# Mutating an antibody Fv against an MscS C-terminal domain-containing protein

The target was a mechanosensitive ion channel MscS C-terminal domain-containing protein from the Bacteroidota/Chlorobiota group.

Target sequence: MLPEQRIRVELEIGVAYGIDLERATALLMEIIQKSDRVVPEPTPEVNVASLGDNAVVLQVLVWIDAPRGKRAVRDVIYRRALTRFAKADIEIPFPQRVVQMTDGTQSREE

Starting Fv, with each chain numbered sequentially: VH: EVQLQQSGAELVRPGASVKLSCTASGFTSTLEIAHWVKQRPEQGLEWIGRIYLNLGFTRYAPKFQDKATITADTSSNTAYLQLSSLTSEDTAVYYCTRIDILRRRYERYWGQGTTLTVSS VL: DIQMTQTTSSLSASLGDRVTISCRASQDIFKQLNWYQQKPDGTVKLLIYYTDKLESGVPSRFSGSGSGTDYSLTISNLEQEDIATYFCQQVLNQPWTFGGGTKVEIK

Here is the predicted structure of the unmutated complex.
């Protein structure tokens, strides 16, 4: 049962094939548990959402009390995930779109 | 050195409940995952569920959602499996398997197994 | 649920033989597959994680391979201590599922 006036926040994070999904999931749950803005009920979830060409996509579902906090919560979880995954040697591949479009493609800047 | 010690063999009557334990020593991490696995003679291994010990989050295989309850006591570094409304179908060896996810190397440990016999 | 199949339930081999044990998943599991050894006394150990990575302390005669739905465990030089039942396990999705096991015996 979802609490009244609580907002579900969904985000996705990709991890490389060949990593320990059990570890990746557990690290995300730890980050979520330590996040001040995330409410304890409903219980947060981390699931394998899809299997992309270059990444396993993990879906993170958390709940917050304040609608204006969605972007901030996503940003904090992403940044902490990058740090914690790096320390655990969990590779986060570049999204295919970002790799092809980061830095101004030749069609944009040349 | 990591060691997992499971509780001893159990002989119980149908309809009773039982609580099995799995105590770890030698882990140094604050984040551990304990899983429970059932093995019946001439049948394979079945995953029951798991718990993040310090976080308390559980997940169960659908067939065990109404049978099993997994808990933990972080002060004793012990995970528990409680089985309710026992029947002969619950006669099996139960393994705990644990991992310290903050170790640099992937190292998964298994307990010695606990034999549960449900007999009238 | 992802079904894991080991079609060979038992095999007999001579000491020194190369033994290959097969495991098939009902769908692509992207190399998210572990191999376990269960000795006759019930002791279970992880041998191989993520298809081809050898667990610490496991002899190098054990190796794993595969991709997609088809995976295998190879023992390059069978020794007496390798008498055991070998299980594959997918670790892509929970509930985790195991193959039915392959018992290796000395001929």
């Amino acid at each position: 049962m979802l609490p009244e006036q609580r907002i579900r926040v969904e985000l996705e994070i990709g991890v490389a094939y060949g990593i320990d999904l059990e570890r990746a999931t557990a690290l995300l749950m730890e980050i979520i548990q330590k996040s001040d803005r995330v409410v304890p009920e409903p219980t947060p979830e981390v699931n394998v959402a899809s299997l992309g060409d270059n990444a396993v996509v993990l879906q993170v579902l958390v709940w917050i009390d304040a609608p204006r906090g969605k972007r901030a919560v996503r940003d904090v979880i992403y940044r902490r995930a990058l740090t914690r995954f790096a320390k655990a040697d969990i590779e986060i591949p570049f999204p295919q779109r970002v790799v092809q479009m980061t830095d101004g493609t030749q069609s944009r800047e040349e | 050195e990591v060691q997992l010690q499971q509780s001893g063999a159990e002989l119980v009557r149908p309809g009773a409940s039982v609580k099995l334990s799995c105590t770890a020593s030698g882990f140094t991490s604050t984040l551990e995952i304990a899983h429970w696995v059932k093995q019946r003679p001439e049948q394979g291994l079945e995953w029951i569920g798991r718990i993040y010990l310090n976080l308390g989050f559980t997940r169960y295989a659908p067939k065990f959602q109404d049978k099993a309850t997994i808990t933990a006591d972080t002060s004793s570094n012990t995970a528990y499996l409680q089985l309710s409304s026992l029947t002969s179908e619950d006669t099996a060896v139960y393994y705990c398997t644990r991992i310290d996810i903050l170790r640099r190397r992937y190292e998964r440990y298994w307990g010695q197994g606990t034999t549960l016999t449900v007999s009238s | 649920d992802i079904q894991m199949t080991q079609t060979t339930s038992s095999l007999s081999a001579s000491l020194g033989d190369r033994v290959t044990i097969s495991c098939r998943a009902s769908q692509d599991i992207f190399k998210q597959l572990n191999w376990y050894q269960q000795k006759p006394d019930g002791t279970v150990k992880l041998l191989i994680y993520y298809t081809d990575k050898l667990e610490s302390g496991v002899p190098s005669r054990f190796s794993g391979s595969g991709s997609g739905t088809d995976y295998s465990l190879t023992i390059s030089n069978l020794e007496q201590e390798d008498i055991a039942t070998y299980f594959c396990q997918q670790v892509l999705n929970q509930p985790w599922t195991f193959g039915g096991g392959t018992k290796v015996e000395i001929k």

Every structure and effect described here came from computational prediction, and none was measured.

Mutant 1. The first mutation put serine in place of heavy-chain Phe57, a CDR-H2 residue whose ring lay against the target's Met29, Thr43 and Pro44. The mutant was expected to be a weaker binder than the starting design, which remained the baseline. The complex could not be modelled with confidence, so there were no new contacts to read. Serine is small and polar, and probably could not cover a patch reaching from Met29 on the target's helix to Pro44 on a neighbouring loop.

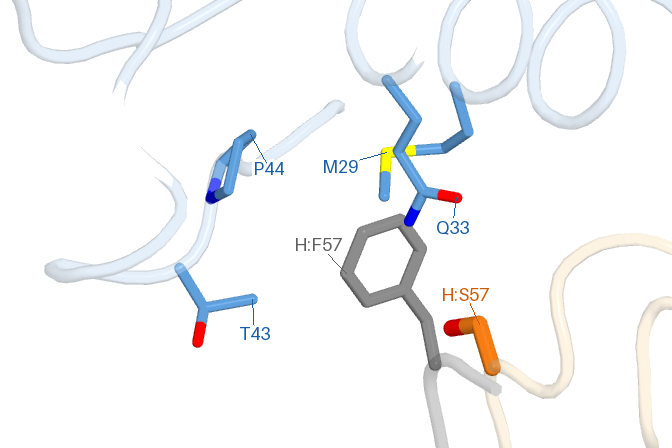
Serine in place of heavy-chain Phe57, with the old side chain in gray, the new one in orange, and target Met29, Gln33, Thr43 and Pro44 in blue. The close-ups each come from a single predicted structure, whose polar contacts are dashed; only those that persist from model to model count as bonds in the text.

Mutant 2. Two mutations came together: arginine in place of heavy-chain Leu55 and asparagine in place of heavy-chain Tyr106. Leu55, in CDR-H2, had touched target Met29 and Gln33, while Tyr106, in CDR-H3, had rested on target Asp20. The modelled interaction got weaker, and both were dropped. No reliable binding arrangement emerged. A charge beside the nonpolar Met29 may have been costly, or asparagine may have been too short to reach Asp20, but the two effects could not be separated.

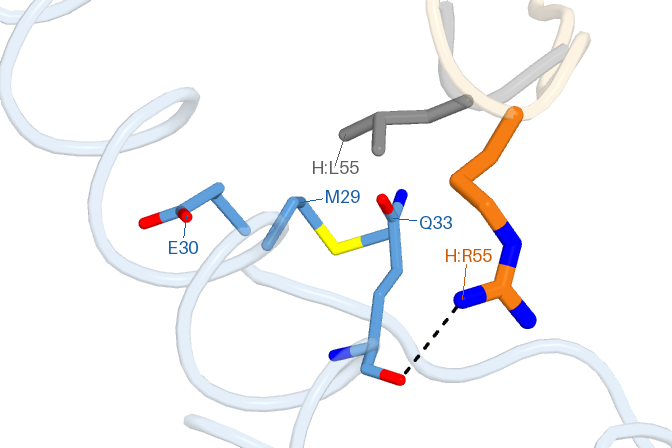
Arginine in place of heavy-chain Leu55, with target Met29, Glu30 and Gln33.

Mutant 3. This mutant had glycine in place of heavy-chain Ile101 and glutamate in place of light-chain Phe30. From CDR-H3, Ile101 had packed against target Arg23, Ala26 and Leu27 and made a backbone hydrogen bond to Arg23. From CDR-L1, Phe30 had contacted target Tyr17 and Leu51. A much weaker binder was predicted, and the baseline stood. The Fv's placement was uncertain. Glycine removes the side chain and loosens a loop, while glutamate brings charge to a largely nonpolar surface, so either or both could have been responsible.

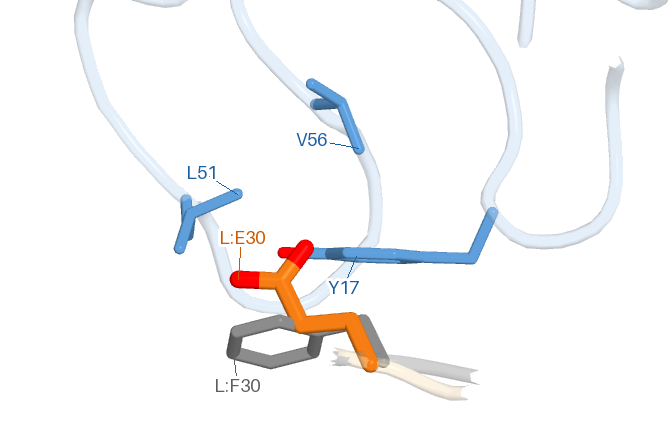
Glutamate in place of light-chain Phe30, with the mutant laid onto the earlier design's pose and target Tyr17, Leu51 and Val56 drawn.

Mutant 4. Here tyrosine was put in place of heavy-chain Phe57, the ring on target Met29, Thr43 and Pro44. The modelled interaction got stronger, and this mutant became the baseline. Tyr57 kept all three contacts and also reached target Gln33, although light-chain Leu92 lost touch with target Leu51. The likely advantage was that tyrosine preserved the flat aromatic face while its hydroxyl offered a polar edge suited to a glutamine neighbour.

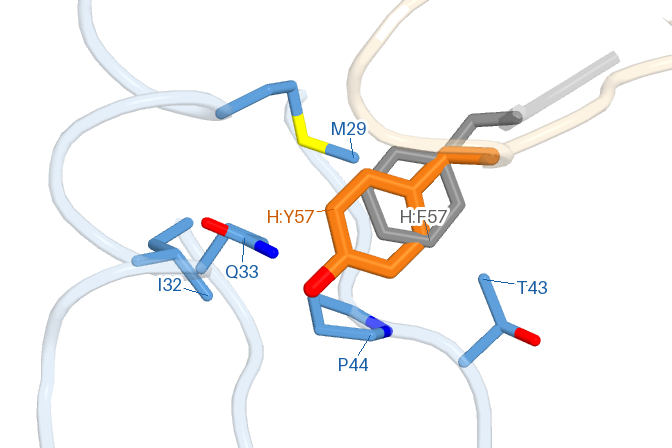
Tyrosine in place of heavy-chain Phe57, with target Met29, Ile32, Gln33, Thr43 and Pro44.

Mutant 5. The mutation was leucine in place of heavy-chain Ile101, which sat on target Arg23, Ala26 and Leu27 and hydrogen-bonded through the backbone to Arg23. This mutant was expected to be a weaker binder and was set aside. Leu101 still touched Arg23 and Ala26, but the Leu27 contact and the hydrogen bond were gone. Heavy-chain Ile99 and Tyr106 gained contacts with target Glu22, while heavy-chain Leu55 left target Glu30 and light-chain Tyr50 left target Asp20. Leucine branches farther from the backbone than isoleucine, and in these surroundings the altered shape may have shifted how the loop sat.

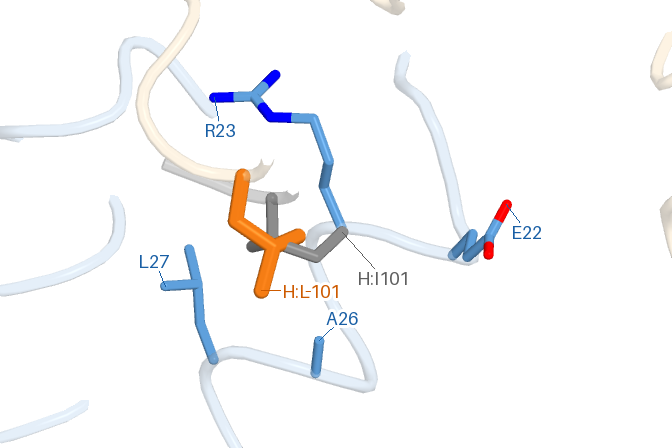
Leucine in place of heavy-chain Ile101, with target Glu22, Arg23, Ala26 and Leu27.

Mutant 6. Isoleucine went in place of heavy-chain Tyr57, which spanned target Met29, Gln33, Thr43 and Pro44. The modelled interaction got much weaker, so tyrosine stayed. The prediction gave no dependable picture of the complex. Taken with the serine result, this suggested that being hydrophobic was not enough here, and that the patch needed the reach and flat shape of a ring.

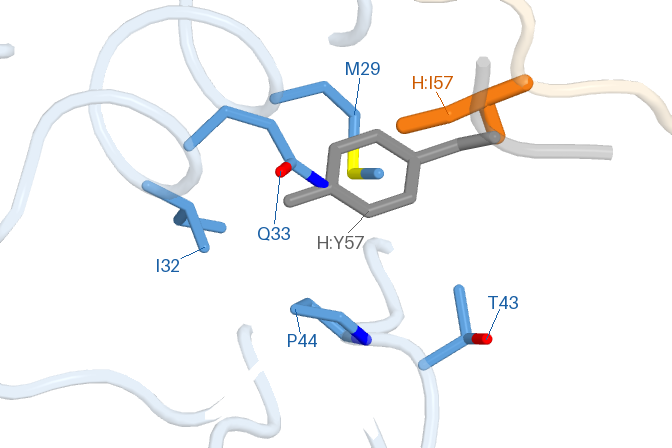
Isoleucine in place of heavy-chain Tyr57, with target Met29, Ile32, Gln33, Thr43 and Pro44.

Mutant 7. This mutant carried aspartate in place of light-chain Asn93, a CDR-L3 residue that only grazed Val48 on a target strand. It was expected to be a weaker binder, and the mutation was not kept. Asp93 grazed Val48 just as before, and light-chain Leu92 regained target Leu51, so the contacts did not explain the loss. One possibility was the cost of drawing a charged group away from water beside a nonpolar residue.

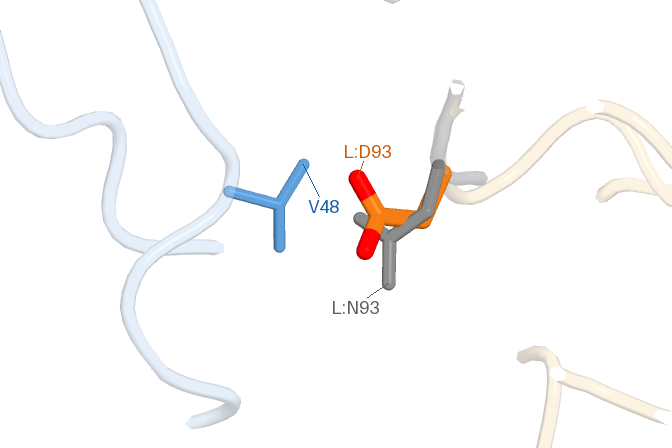
Aspartate in place of light-chain Asn93, with target Val48.

Mutant 8. Glutamate was tried in place of heavy-chain Tyr57, the residue covering target Met29, Gln33, Thr43 and Pro44. The prediction was for a much weaker binder, leaving the baseline unchanged. Again the Fv could not be placed reliably. Glutamate lacks a ring and would bring a negative charge toward methionine and proline, neither of which can balance it. Of the residues tried here, only the two aromatics supported a well-defined complex.

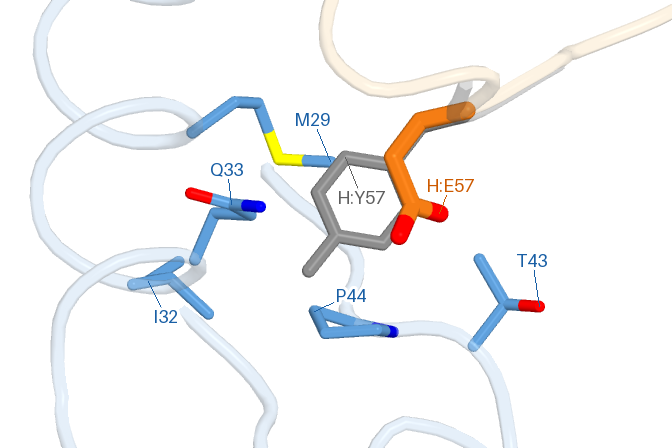
Glutamate in place of heavy-chain Tyr57, with the mutant laid onto the earlier design's pose and target Met29, Ile32, Gln33, Thr43 and Pro44 drawn.

Mutant 9. The mutation put arginine in place of heavy-chain Tyr106, which had leaned on target Asp20. The mutant was expected to be a stronger binder and became the baseline, carrying Tyr57 and Arg106. Arg106 still packed against Asp20 and now formed salt bridges with both Asp20 and Glu22. Light-chain Tyr50 moved from Asp20 to target Gly18, hydrogen-bonding to its backbone. A long, positive side chain probably suited this acidic spot at the start of the helix better than a neutral ring.

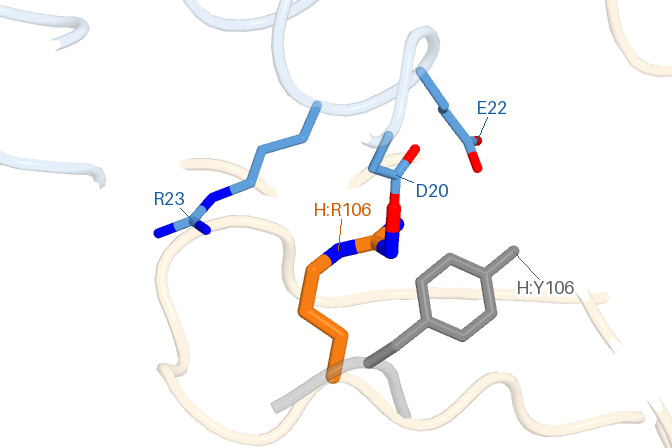
Arginine in place of heavy-chain Tyr106, with target Asp20, Glu22 and Arg23.

Mutant 10. Tyrosine in place of heavy-chain Leu31 was combined with valine in place of heavy-chain Leu102. Leu31, in CDR-H1, had packed against target Ala26 and Glu30, whereas Leu102, in CDR-H3, had only brushed target Leu27 and Arg84. The modelled interaction got much weaker, and neither mutation went forward. No trustworthy complex was obtained. Tyrosine may have been too bulky against the helix, or valine's branching may have disturbed CDR-H3, but neither was tested alone.

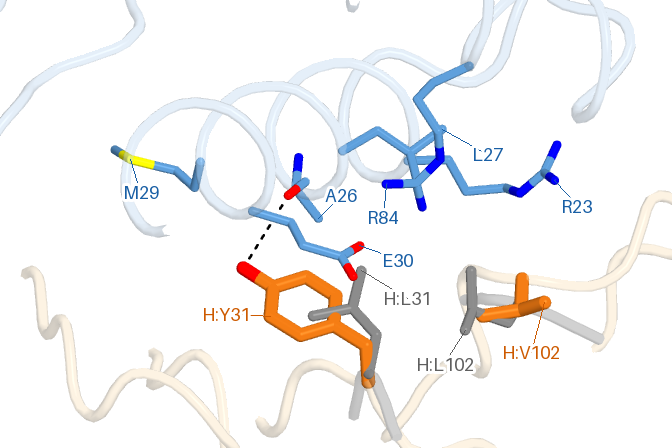
Tyrosine in place of heavy-chain Leu31 and valine in place of heavy-chain Leu102, with target Arg23, Ala26, Leu27, Met29, Glu30 and Arg84.

Mutant 11. Threonine was put in place of heavy-chain Arg104, a CDR-H3 residue with no consistent target contact. The modelled interaction was about the same, and the baseline was retained. Thr104 made no lasting contact either, as would fit a position outside the interface. Heavy-chain Arg106 lost its salt bridge to target Glu22 without evident cost, hinting that its pairing with Asp20 mattered more.

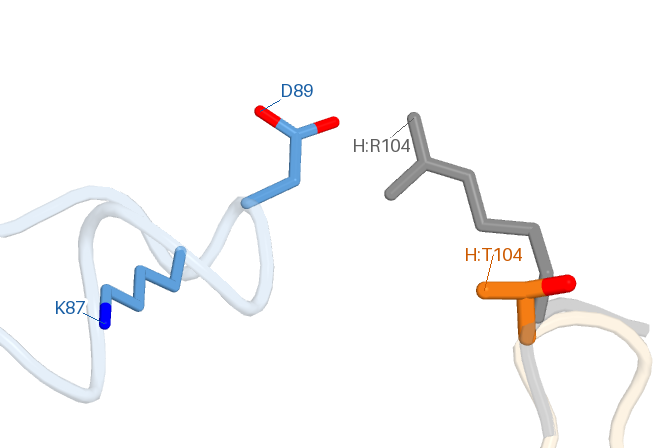
Threonine in place of heavy-chain Arg104, with target Lys87 and Asp89.

Mutant 12. This mutant had phenylalanine in place of light-chain Asn93, which lightly touched target Val48. It was expected to bind about as well as the baseline and was not adopted. Phe93 packed against both Val48 and Leu51, a reasonable chemical match that brought no clear gain. The position apparently accepted a large neutral side chain more readily than aspartate's charge.

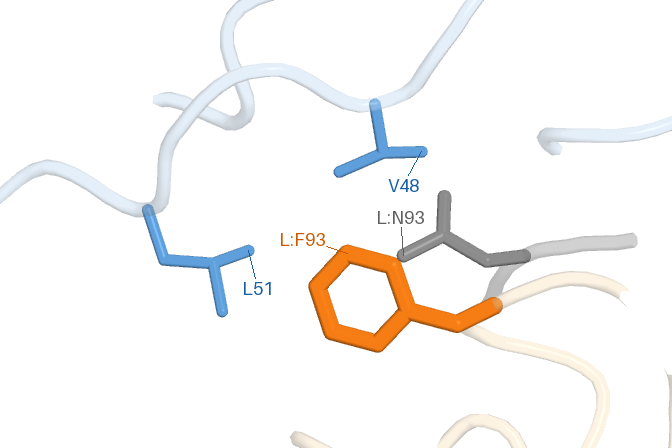
Phenylalanine in place of light-chain Asn93, with target Val48 and Leu51.

Mutant 13. Aspartate went in place of heavy-chain Ile101, with its packing on target Arg23, Ala26 and Leu27 and its backbone hydrogen bond to Arg23. The modelled interaction got weaker, so isoleucine stayed. Asp101 held no stable contact with the target, not even with the oppositely charged Arg23. Heavy-chain Ile33 and Ile99 gained contacts with target Ala26 and Glu22 respectively, while heavy-chain Leu55 lost target Glu30. The site probably offered mainly nonpolar packing, which a short, charged side chain could not use.

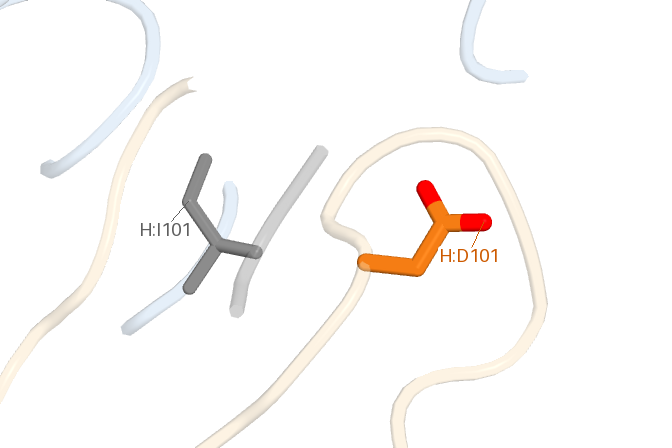
Aspartate in place of heavy-chain Ile101, with the old binder laid onto the new pose and no target residue near enough to draw.

Mutant 14. The mutation was tyrosine in place of heavy-chain Leu102, which skimmed target Leu27 and Arg84. Predicted binding was essentially unchanged, and the baseline stood. Tyr102 packed against target Glu30 and hydrogen-bonded to it. A hydrogen bond at the rim of an interface often just replaces one with water, which may be why this one added so little.

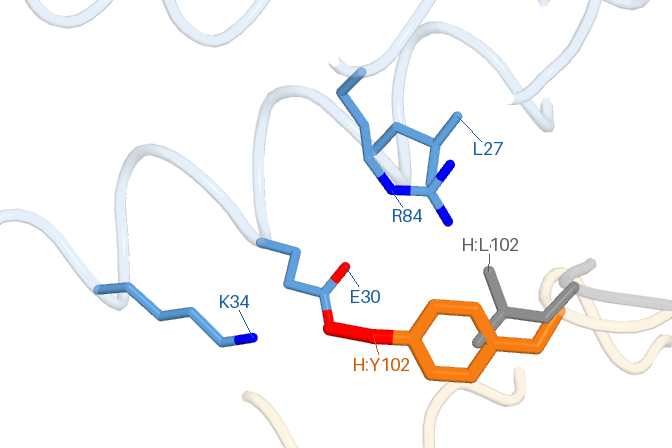
Tyrosine in place of heavy-chain Leu102, with target Leu27, Glu30, Lys34 and Arg84.

Mutant 15. Alanine was put in place of heavy-chain Ile33, a CDR-H1 residue that packed against target Glu22. This mutant was expected to be a stronger binder, and Ala33 joined Tyr57 and Arg106 in the baseline. Alanine made only a faint contact with Glu22, and heavy-chain Arg106 lost its salt bridge to that residue, so the contacts alone did not account for the gain. Removing nonpolar bulk from beside the charged glutamate may have eased crowding.

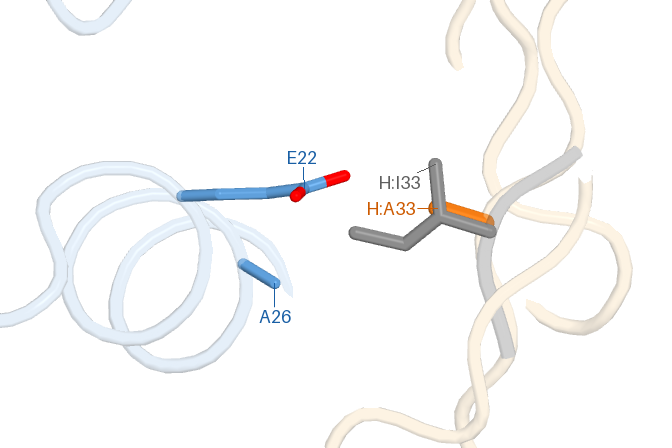
Alanine in place of heavy-chain Ile33, with target Glu22 and Ala26.

Mutant 16. Leucine in place of heavy-chain Ile101 was paired with asparagine in place of light-chain Phe30. In this baseline, Ile101 touched target Arg23 and Ala26 and had its backbone hydrogen bond to Arg23, while Phe30 touched only target Leu51. The modelled interaction got stronger, and both mutations were kept. Leu101 retained isoleucine's contacts, including the hydrogen bond, and added target Glu22. Asn30 touched target Tyr17 as well as Leu51, while light-chain Asp28 gained Leu51 and light-chain Asn93 packed against target Val48. Leucine alone had been unfavourable in mutant 5, before Arg106 and Ala33 were present. Those changes may have made room for it, or the smaller Asn30 may have let the light chain settle closer, so neither mutation could be credited alone.

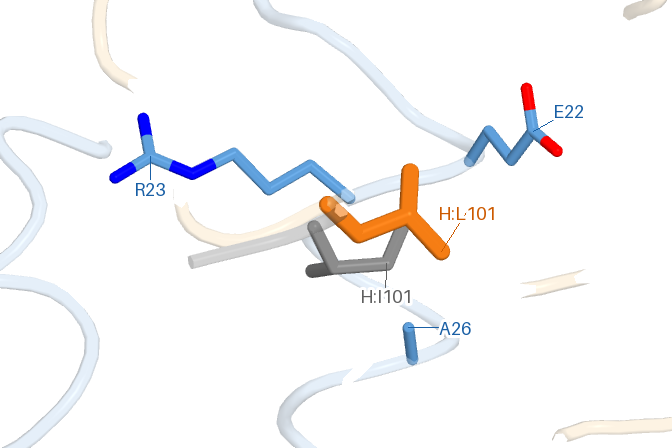
Leucine in place of heavy-chain Ile101, with target Glu22, Arg23 and Ala26.

Mutant 16 was the best design overall. It carried heavy-chain Ala33, Tyr57, Leu101 and Arg106 together with light-chain Asn30. Its interface was confidently modelled, and it was expected to be a much stronger binder than the starting Fv.

Final sequence: VH: EVQLQQSGAELVRPGASVKLSCTASGFTSTLEAAHWVKQRPEQGLEWIGRIYLNLGYTRYAPKFQDKATITADTSSNTAYLQLSSLTSEDTAVYYCTRIDLLRRRRERYWGQGTTLTVSS VL: DIQMTQTTSSLSASLGDRVTISCRASQDINKQLNWYQQKPDGTVKLLIYYTDKLESGVPSRFSGSGSGTDYSLTISNLEQEDIATYFCQQVLNQPWTFGGGTKVEIK

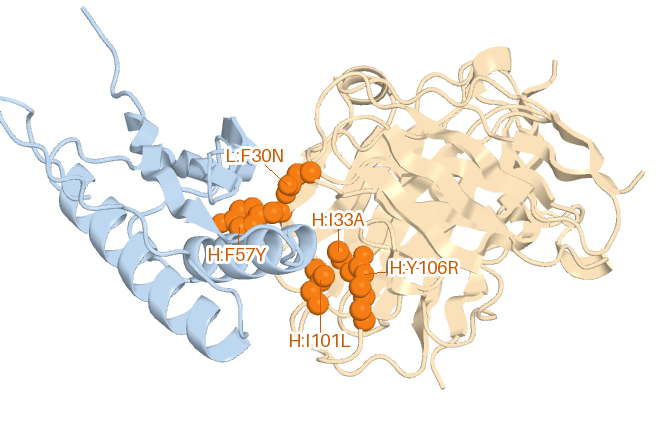
The whole final complex, with the target in pale blue, the binder in pale orange and the side chains that differ from the start as orange spheres.

For this target, the predictions favoured an aromatic ring at heavy-chain 57, preferably tyrosine, over the patch around target Met29, Gln33 and Pro44. They favoured a branched nonpolar residue at heavy-chain 101 against target Arg23 and Ala26, with the choice of isoleucine or leucine depending on the other mutations present. Heavy-chain Leu31, Tyr52 and Leu55 covered more of the same helix. At the acidic target Asp20 and Glu22, the predictions preferred arginine at heavy-chain 106 and a small residue at heavy-chain 33. Heavy-chain His35 and Arg108 and light-chain Trp96 also met Glu22, though they were never varied.

The other contacts in the final model included hydrogen bonds from heavy-chain Arg59 to target Val46 and Asn47, and from light-chain Tyr50, Gln32 and Asn93 to the backbone of target Gly18, Ile19 and Val48 respectively. Light-chain 30, beside target Tyr17 and Leu51, accommodated phenylalanine or asparagine.

The predictions argued against losing the ring at heavy-chain 57 and against acidic residues at heavy-chain 57, heavy-chain 101 or light-chain 93. Arginine at heavy-chain 55, tyrosine at heavy-chain 31, glycine at heavy-chain 101, valine at heavy-chain 102, asparagine at heavy-chain 106 and glutamate at light-chain 30 were suspect, but appeared only in pairs. Extra aromatic contacts at heavy-chain 102 or light-chain 93 brought no clear predicted benefit.